Design review of a minibinder against a carboxypeptidase regulatory-like domain-containing protein

The target was a carboxypeptidase regulatory-like domain-containing protein from a Flavobacteriales bacterium.

Target sequence: MPRTAHLLAALAACLVPYAATQADPPPAPLASGTVELIGWLHVEALSFDQATVEVRVGGSVHTATVSRTGRFDVLLPADAEVLMRFEHPGHLSKEVVVDTHHAHLGPGGKGHRQLRMGVVLELEKRMGGLAYAGPVGRLTFDAQGGCLAVEHDRRMAPARRNKAIVF

Starting binder sequence: GKHTLQVPESSLKKVKKLLGELLLKIFGKDGTPVFVRYINKNGIVTVIIQAADDADDEEIEDLEDILELISFSVDSEDKDDFFVKDSVN

In silico complex, binder last:
């Protein structure tokens, strides 16, 4: 082989600044029983840049970003009770409990679950001084086969605005 | 690119409203033109959506996200506070 051809091949391999970008670690494989939520948040006026999705597990809190189309993507740990809170200024917040126990039993056989979720927020001013009494839903996976079960709770109670104002 | 979504005729009013609001908010006057056509056959409406040929990757991804939101909203009950579907992929 000509020395020039060797240099070009070596330069192509060495000059691929690919080694510099290799410093980024590859994505870790998803742990068994984790649950990925790919969701869309709908708000009045479609002002998604002010929306937040809070994920609470035990004492840890993580805030996920919401894209300009209202999309969010969050990863929930296995074997945990997770509280999700959806917020936007001027809208009633919604909370959903996700219990990831048994999610690893799902029919996919991969040990990882992916759920698609849609959440609609309502304007506070249209709710007549009412707010949700607690979480509006609970997602669970049954112990026998990991089938998703969804419970809804639409109870309302007077809003506690005076306590929020006091700080 | 050209994208299609099939919805039942009973959902068409909801689809037109939501799609129009999202396209206007995301693309508006400053974004790539997006053209929408509806073809109704036997109570099944094919929604045909086409961005101009010069749409960039971000605009195409946003359009795909909008279509997924609409498809999900059509499959859901209007009374629910939130909607969830299991996906094995």
């Amino acid at each position: 082989m000509p020395r020039t051809a060797h240099l070009l091949a070596a330069l192509a391999a060495c000059l691929v600044p690919y080694a510099a970008t290799q410093a980024d670690p590859p994505p870790a494989p998803l742990a068994s029983g984790t649950v990925e939520l790919i969701g869309w948040l709908h708000v009045e006026a479609l002002s998604f840049d002010q929306a937040t999705v809070e994920v609470r597990v035990g004492g840890s809190v993580h805030t996920a970003t919401v894209s300009r189309t209202g999309r969010f993507d969050v990863l929930l740990p296995a074997d945990a009770e997770v509280l999700m809170r959806f917020e936007h200024p001027g809208h009633l917040s919604k909370e959903v409990v996700v219990d990831t126990h048994h999610a690893h039993l799902g029919p996919g056989g991969k040990g990882h679950r992916q759920l698609r979720m849609g959440v609609v927020l309502e304007l506070e001013k249209r709710m007549g001084g009412l707010a949700y009494a607690g979480p509006v839903g609970r997602l669970t996976f049954d112990a026998q086969g990991g089938c998703l079960a969804v419970e809804h709770d639409r109870r309302m109670a007077p809003a506690r605005r005076n306590k929020a104002i006091v700080f | 690119g050209k994208h299609t979504l099939q919805v039942p005729e009973s959902s068409l009013k909801k689809v037109k409203k939501l799609l129009g609001e999202l396209l206007l908010k995301i693309f508006g006057k400053d974004g790539t033109p997006v053209f929408v056509r509806y073809i109704n056959k036997n109570g099944i409406v094919t929604v045909i959506i086409q961005a101009a040929d010069d749409a960039d990757d971000e605009e195409i991804e946003d359009l795909e996200d909008i279509l997924e939101l609409i498809s999900f909203s059509v499959d859901s009950e209007d009374k629910d506070d939130f909607f969830v579907k299991d996906s094995v992929n």

All structures and binding outcomes here were computed, and none was measured.

The first candidate put K79Q/V88A into the starting binder. Both sites lay in loops, where K79 had no stable partner and V88 rested on the target's P107. With these mutations, the complex was predicted to form about as readily as before. Q79 only grazed the target's R154, and A88 its P107 and Q114, suggesting that the valine contact was worth little. The starting design remained the current lead.

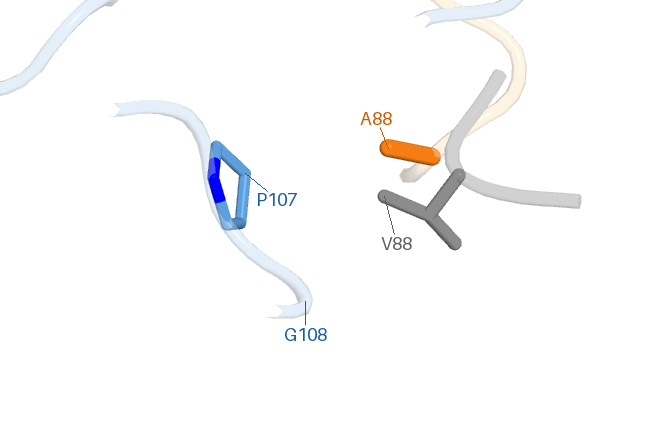
V88A beside the target's P107 and G108, with the old side chain gray, the new one orange and target residues blue. Only one of the repeated predictions is pictured each time, with dashes for its possible hydrogen bonds; only those that persist from model to model count as bonds in the text.

D62S/K85N changed the binder's D62, a helix 2 residue that formed a salt bridge with the target's R68 and touched T69, and K85, whose backbone in strand 4 paired with the target's R116. Here the mutations lowered predicted binding. No reliable pose emerged, so the new contacts were unknown. Losing the charge opposite R68 was one possible cause.

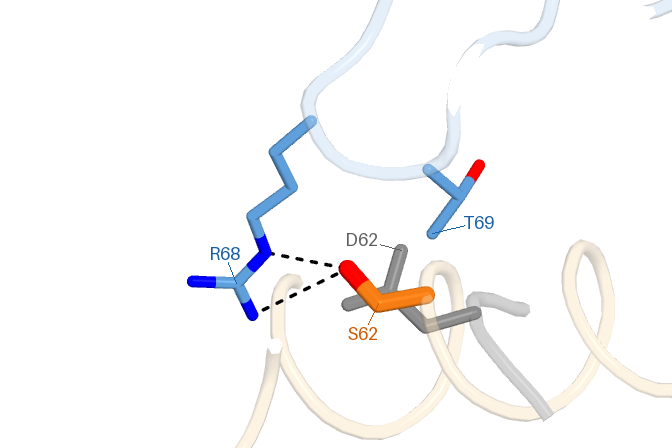
D62S with the target's R68 and T69.

L22A/V88L altered L22 in helix 1, which lay against the target's L46 and F48, and again replaced the valine on P107. Carrying these, the binder was essentially unchanged in predicted binding, and the current lead stayed. Neither new residue held a stable contact, while the binder's D62 and I66 gained packing on the target's R68 and T69, respectively. Both original contacts seemed dispensable, unless that shift compensated.

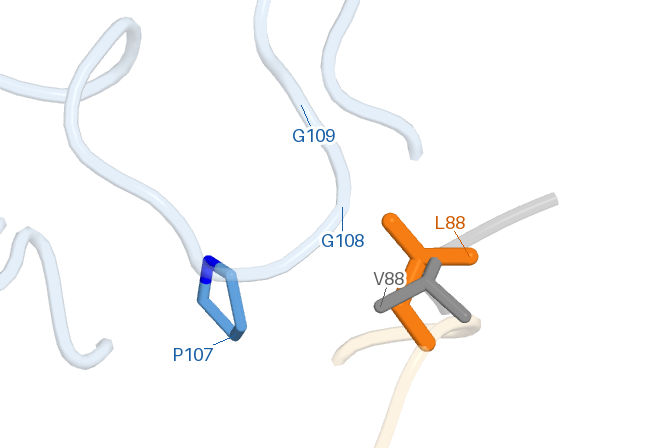
V88L with the target's P107, G108 and G109.

S73F/F82W replaced a helix 2 serine with no lasting contact and a strand 4 phenylalanine nestled among the target's V96, M117, V136, G137, L139, V150 and H152. The pair strengthened predicted binding, and this candidate became the current lead. F73 packed against the target's W40. W82 kept the pocket contacts, reached V119, and hydrogen-bonded to the V136 backbone and, through its own backbone, to H152. Both probably buried more nonpolar surface, and tryptophan offered a ring NH that phenylalanine lacks, but their contributions could not be separated.

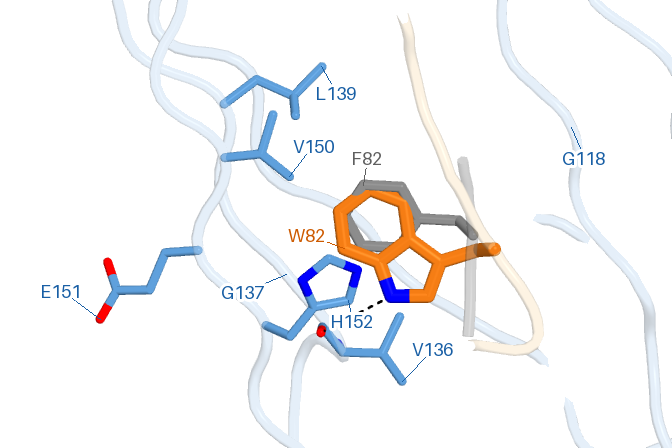
F82W among the target's G118, V136, G137, L139, V150, E151 and H152.

E68Q/W82E changed that tryptophan along with helix 2's E68, which touched the target's W40 and formed salt bridges with R71 and R116. Predicted binding after these mutations was weaker. Q68 kept only the W40 contact. E82 paired with the target's K94 and R154 and still touched V136, but gave up the rest of the pocket. Its new salt bridges probably could not repay the lost hydrophobic burial.

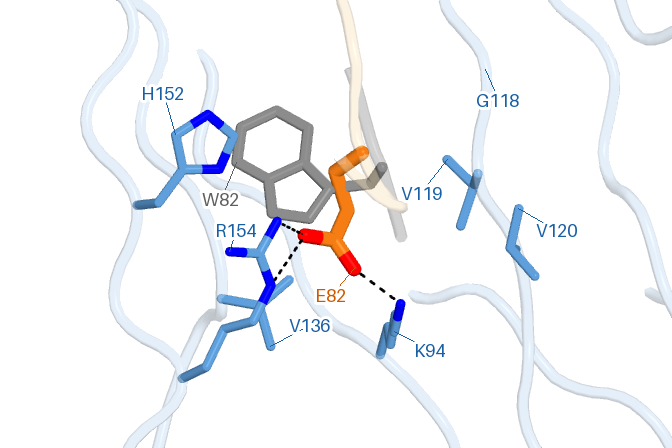
W82E with the target's K94, G118, V119, V120, V136, H152 and R154.

D80S/K85Y replaced a loop aspartate that touched the target's H152 and paired with R154, plus the lysine whose backbone bonded to R116. The predicted consequence was weakened binding. S80 had only a hydrogen bond to R154, while Y85 kept the backbone bond and leaned on R116. The binder's D65 also lost its salt bridge to the target's R71. Reduced charge pairing may have outweighed the added packing.

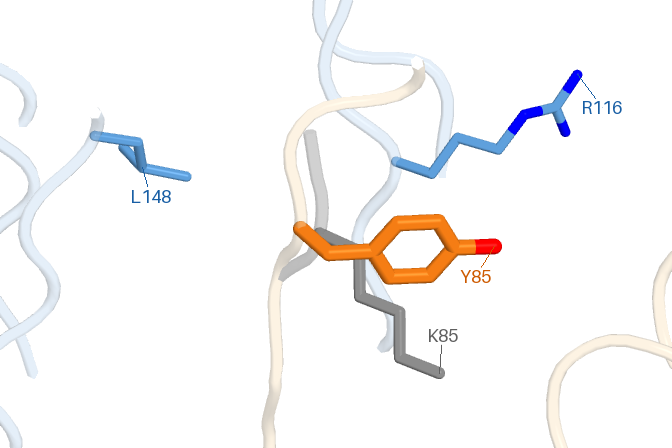
K85Y with the target's R116 and L148.

E68F/W82F removed the glutamate facing the target's R71 and R116 and returned the pocket tryptophan to phenylalanine, keeping F73. The complex was expected to form less readily than with the current lead. F68 lay against the target's W40 and R116 without salt bridges. F82 stayed in the pocket but lost the M117 contact and the hydrogen bonds to V136 and H152. This fitted a preference for tryptophan, though E68F could have shared the cost.

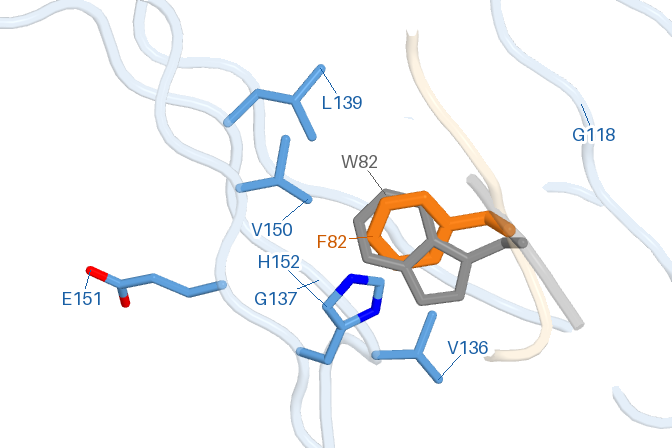
W82F among the target's G118, V136, G137, L139, V150, E151 and H152.

E64P/F83W changed E64 in helix 2, which had no steady partner, and F83 in strand 4, which packed on the target's G118 and bonded to its backbone. Here the mutations lowered computed binding. W83 made the same contacts, P64 made none that lasted, and the binder's D65 slipped off the target's T69. The contacts explained little, although proline may have distorted the helix.

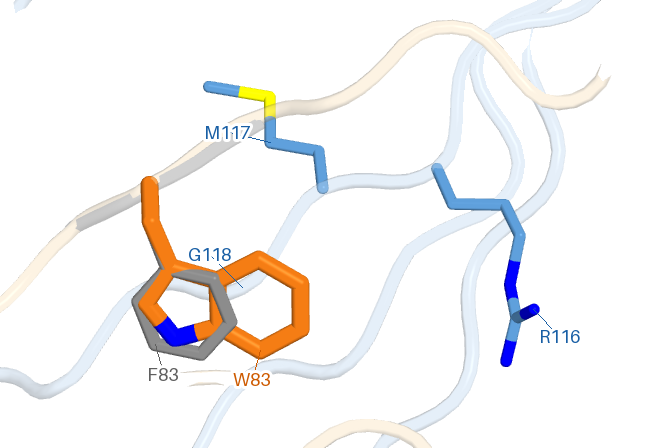
F83W with the target's R116, M117 and G118.

L69F/K85E altered a helix 2 leucine that touched only the target's W40, and reversed the charge of the strand residue paired with R116. Carrying both, the binder improved in predicted binding and became the current lead. F69 spread across the target's W40, H42, L46 and F48, while the binder's F73 gained L41 and V119 and its D65 gained a backbone hydrogen bond to W40. E85 kept the strand pairing. The larger ring plausibly filled this nonpolar patch better, and an acid may have suited the nearby arginine, though E85 showed no salt bridge.

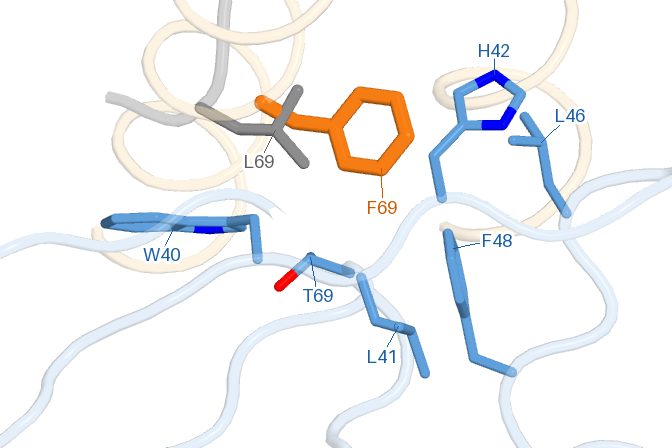
L69F with the target's W40, L41, H42, L46, F48 and T69.

I66Y/D86S replaced a helix 2 isoleucine that just brushed the target's T69 and a strand 4 aspartate that paired with R113 and packed on L115. The mutations greatly weakened predicted binding. Y66 settled on T69, but S86 had only glancing contacts. The binder's I26 also lost the target's R68 and T69, and its F69 lost L46. The missing salt bridge, displacement of the helices by tyrosine, or both could have been responsible.

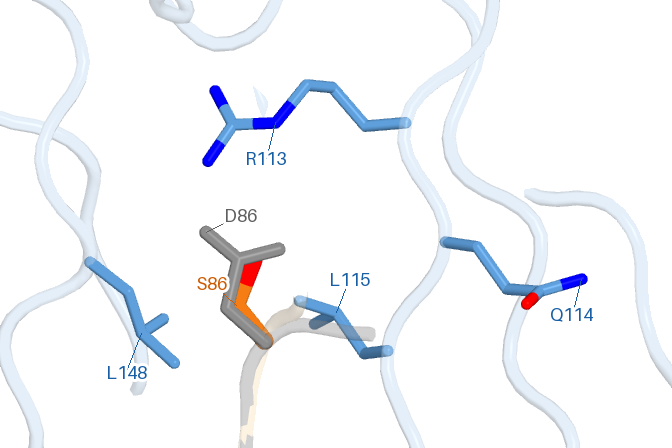
D86S with the target's R113, Q114, L115 and L148.

I26E/D62W changed I26 in helix 1 and D62 in helix 2, both in contact with the target's R68 and T69, the aspartate through a salt bridge to the arginine. Binding afterwards was predicted to be weaker. E26 took over the salt bridge and W62 packed on both target residues, but the binder's D65 lost its bond to W40. Swapping the acidic and nonpolar roles apparently did not reproduce the original fit.

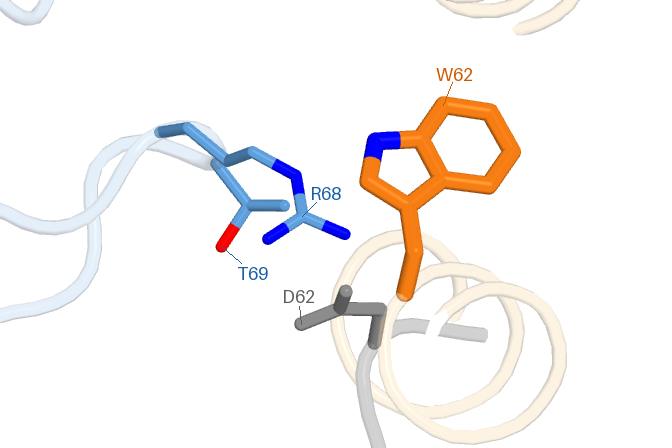
D62W with the target's R68 and T69.

F69D/W82T replaced the binder's aromatics on the target's W40 patch and in the V136 pocket. The modelled consequence was greatly weakened binding. D69 still touched W40 and hydrogen-bonded to H42 but no longer reached L46 or F48. T82 hardly engaged the pocket, and the binder's F73 lost the target's L41 and V119. Small polar side chains probably left both hydrophobic sites poorly covered.

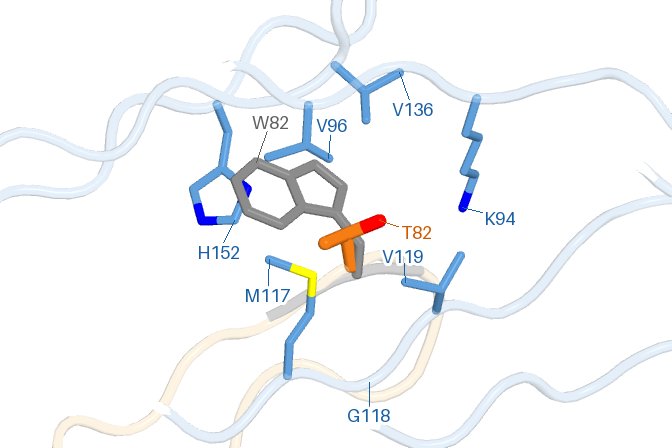
W82T with the target's K94, V96, M117, G118, V119, V136 and H152.

I26K/D81P changed the isoleucine on the target's R68 and T69, and the loop residue D81, which formed a salt bridge with K94, paired with the V120 backbone and sat near the like-charged E122. The complex was predicted to form far less readily. K26 touched only R68, putting positive charges together. P81 had backbone bonds to K94 and V120 but no salt bridge. Poorer charge matching was a likely cause, and proline may also have strained the loop.

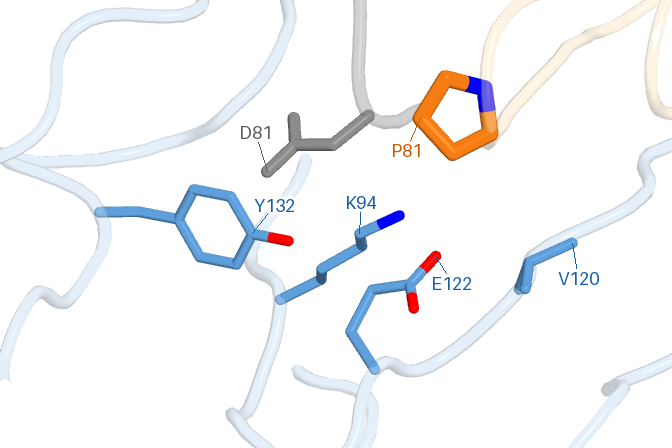
D81P with the target's K94, V120, E122 and Y132.

E68Q/F83M changed the glutamate that now touched the target's W40 and paired with R116, and the phenylalanine on G118. Here the mutations raised predicted binding, and the candidate became the current lead. Q68 kept W40 and hydrogen-bonded to R116, which now formed a salt bridge with the binder's E85. M83 kept the backbone bond to G118, while the binder's F72 gained packing there. Flexible methionine may have made room for that ring. The result also suggested that W82E had caused the earlier decline with E68Q, though the background differed.

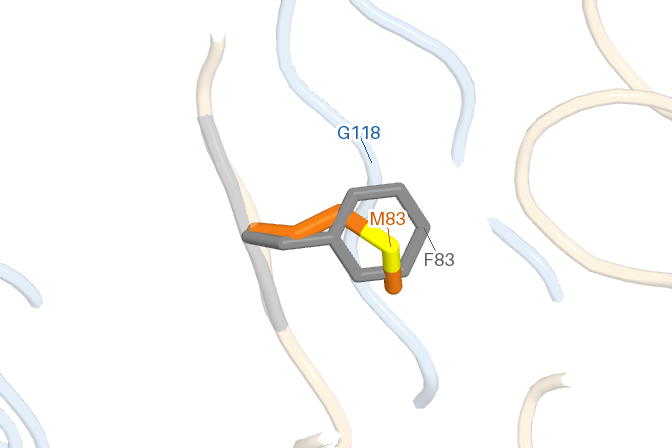
F83M beside the target's G118.

F72K/D81G replaced a helix 2 ring lying over the target's W40, R116, M117 and G118, and the aspartate paired with K94. Carrying these, the binder was impaired in predicted binding. K72 retained only W40 and R116, and the binder's E85 lost its salt bridge to that arginine. G81 preserved the backbone bonds but not the charge pair. Lost packing, a positive charge beside R116 and a looser loop could all have contributed.

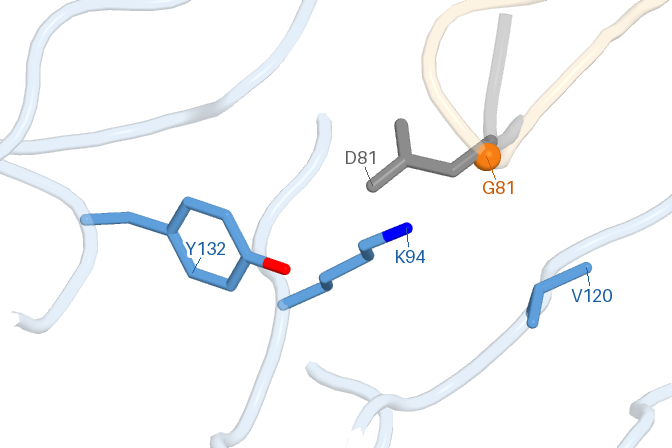
D81G with the target's K94, V120 and Y132.

The best design overall carried E68Q/L69F/S73F/F82W/F83M/K85E. It had a confidently modelled interface and was predicted to bind far better than the start.

Final binder sequence: GKHTLQVPESSLKKVKKLLGELLLKIFGKDGTPVFVRYINKNGIVTVIIQAADDADDEEIEDLEDILQFISFFVDSEDKDDWMVEDSVN

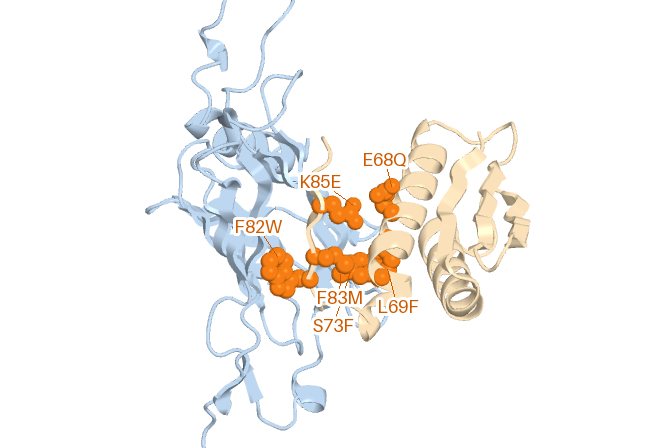
The final complex, with the target pale blue, the binder pale orange and the side chains that differ from the start as orange spheres.

Since mutations came in pairs, the preferences at single positions remained inferences. The predictions favored tryptophan at binder position 82, filling the target's pocket around M117, V136, L139 and V150, and phenylalanines at 69, 72 and 73, covering W40 and its surroundings. Binder positions 83, 85 and 87 paired by backbone with the target's G118, R116 and Q114, with methionine favored at 83 and nonpolar V84 packing alongside. Around this core, the predictions favored acids at binder positions 62, 80, 81, 85 and 86, facing the target's R68, R154, K94, R116 and R113, respectively. Glutamine sufficed at 68, isoleucine was preferred at 26, and 22, 79 and 88 appeared tolerant. They argued against small or charged replacements for the core aromatics, removing those acids, lysine beside the target's arginines, proline at 64 or 81, and bulky rings at 62 or 66.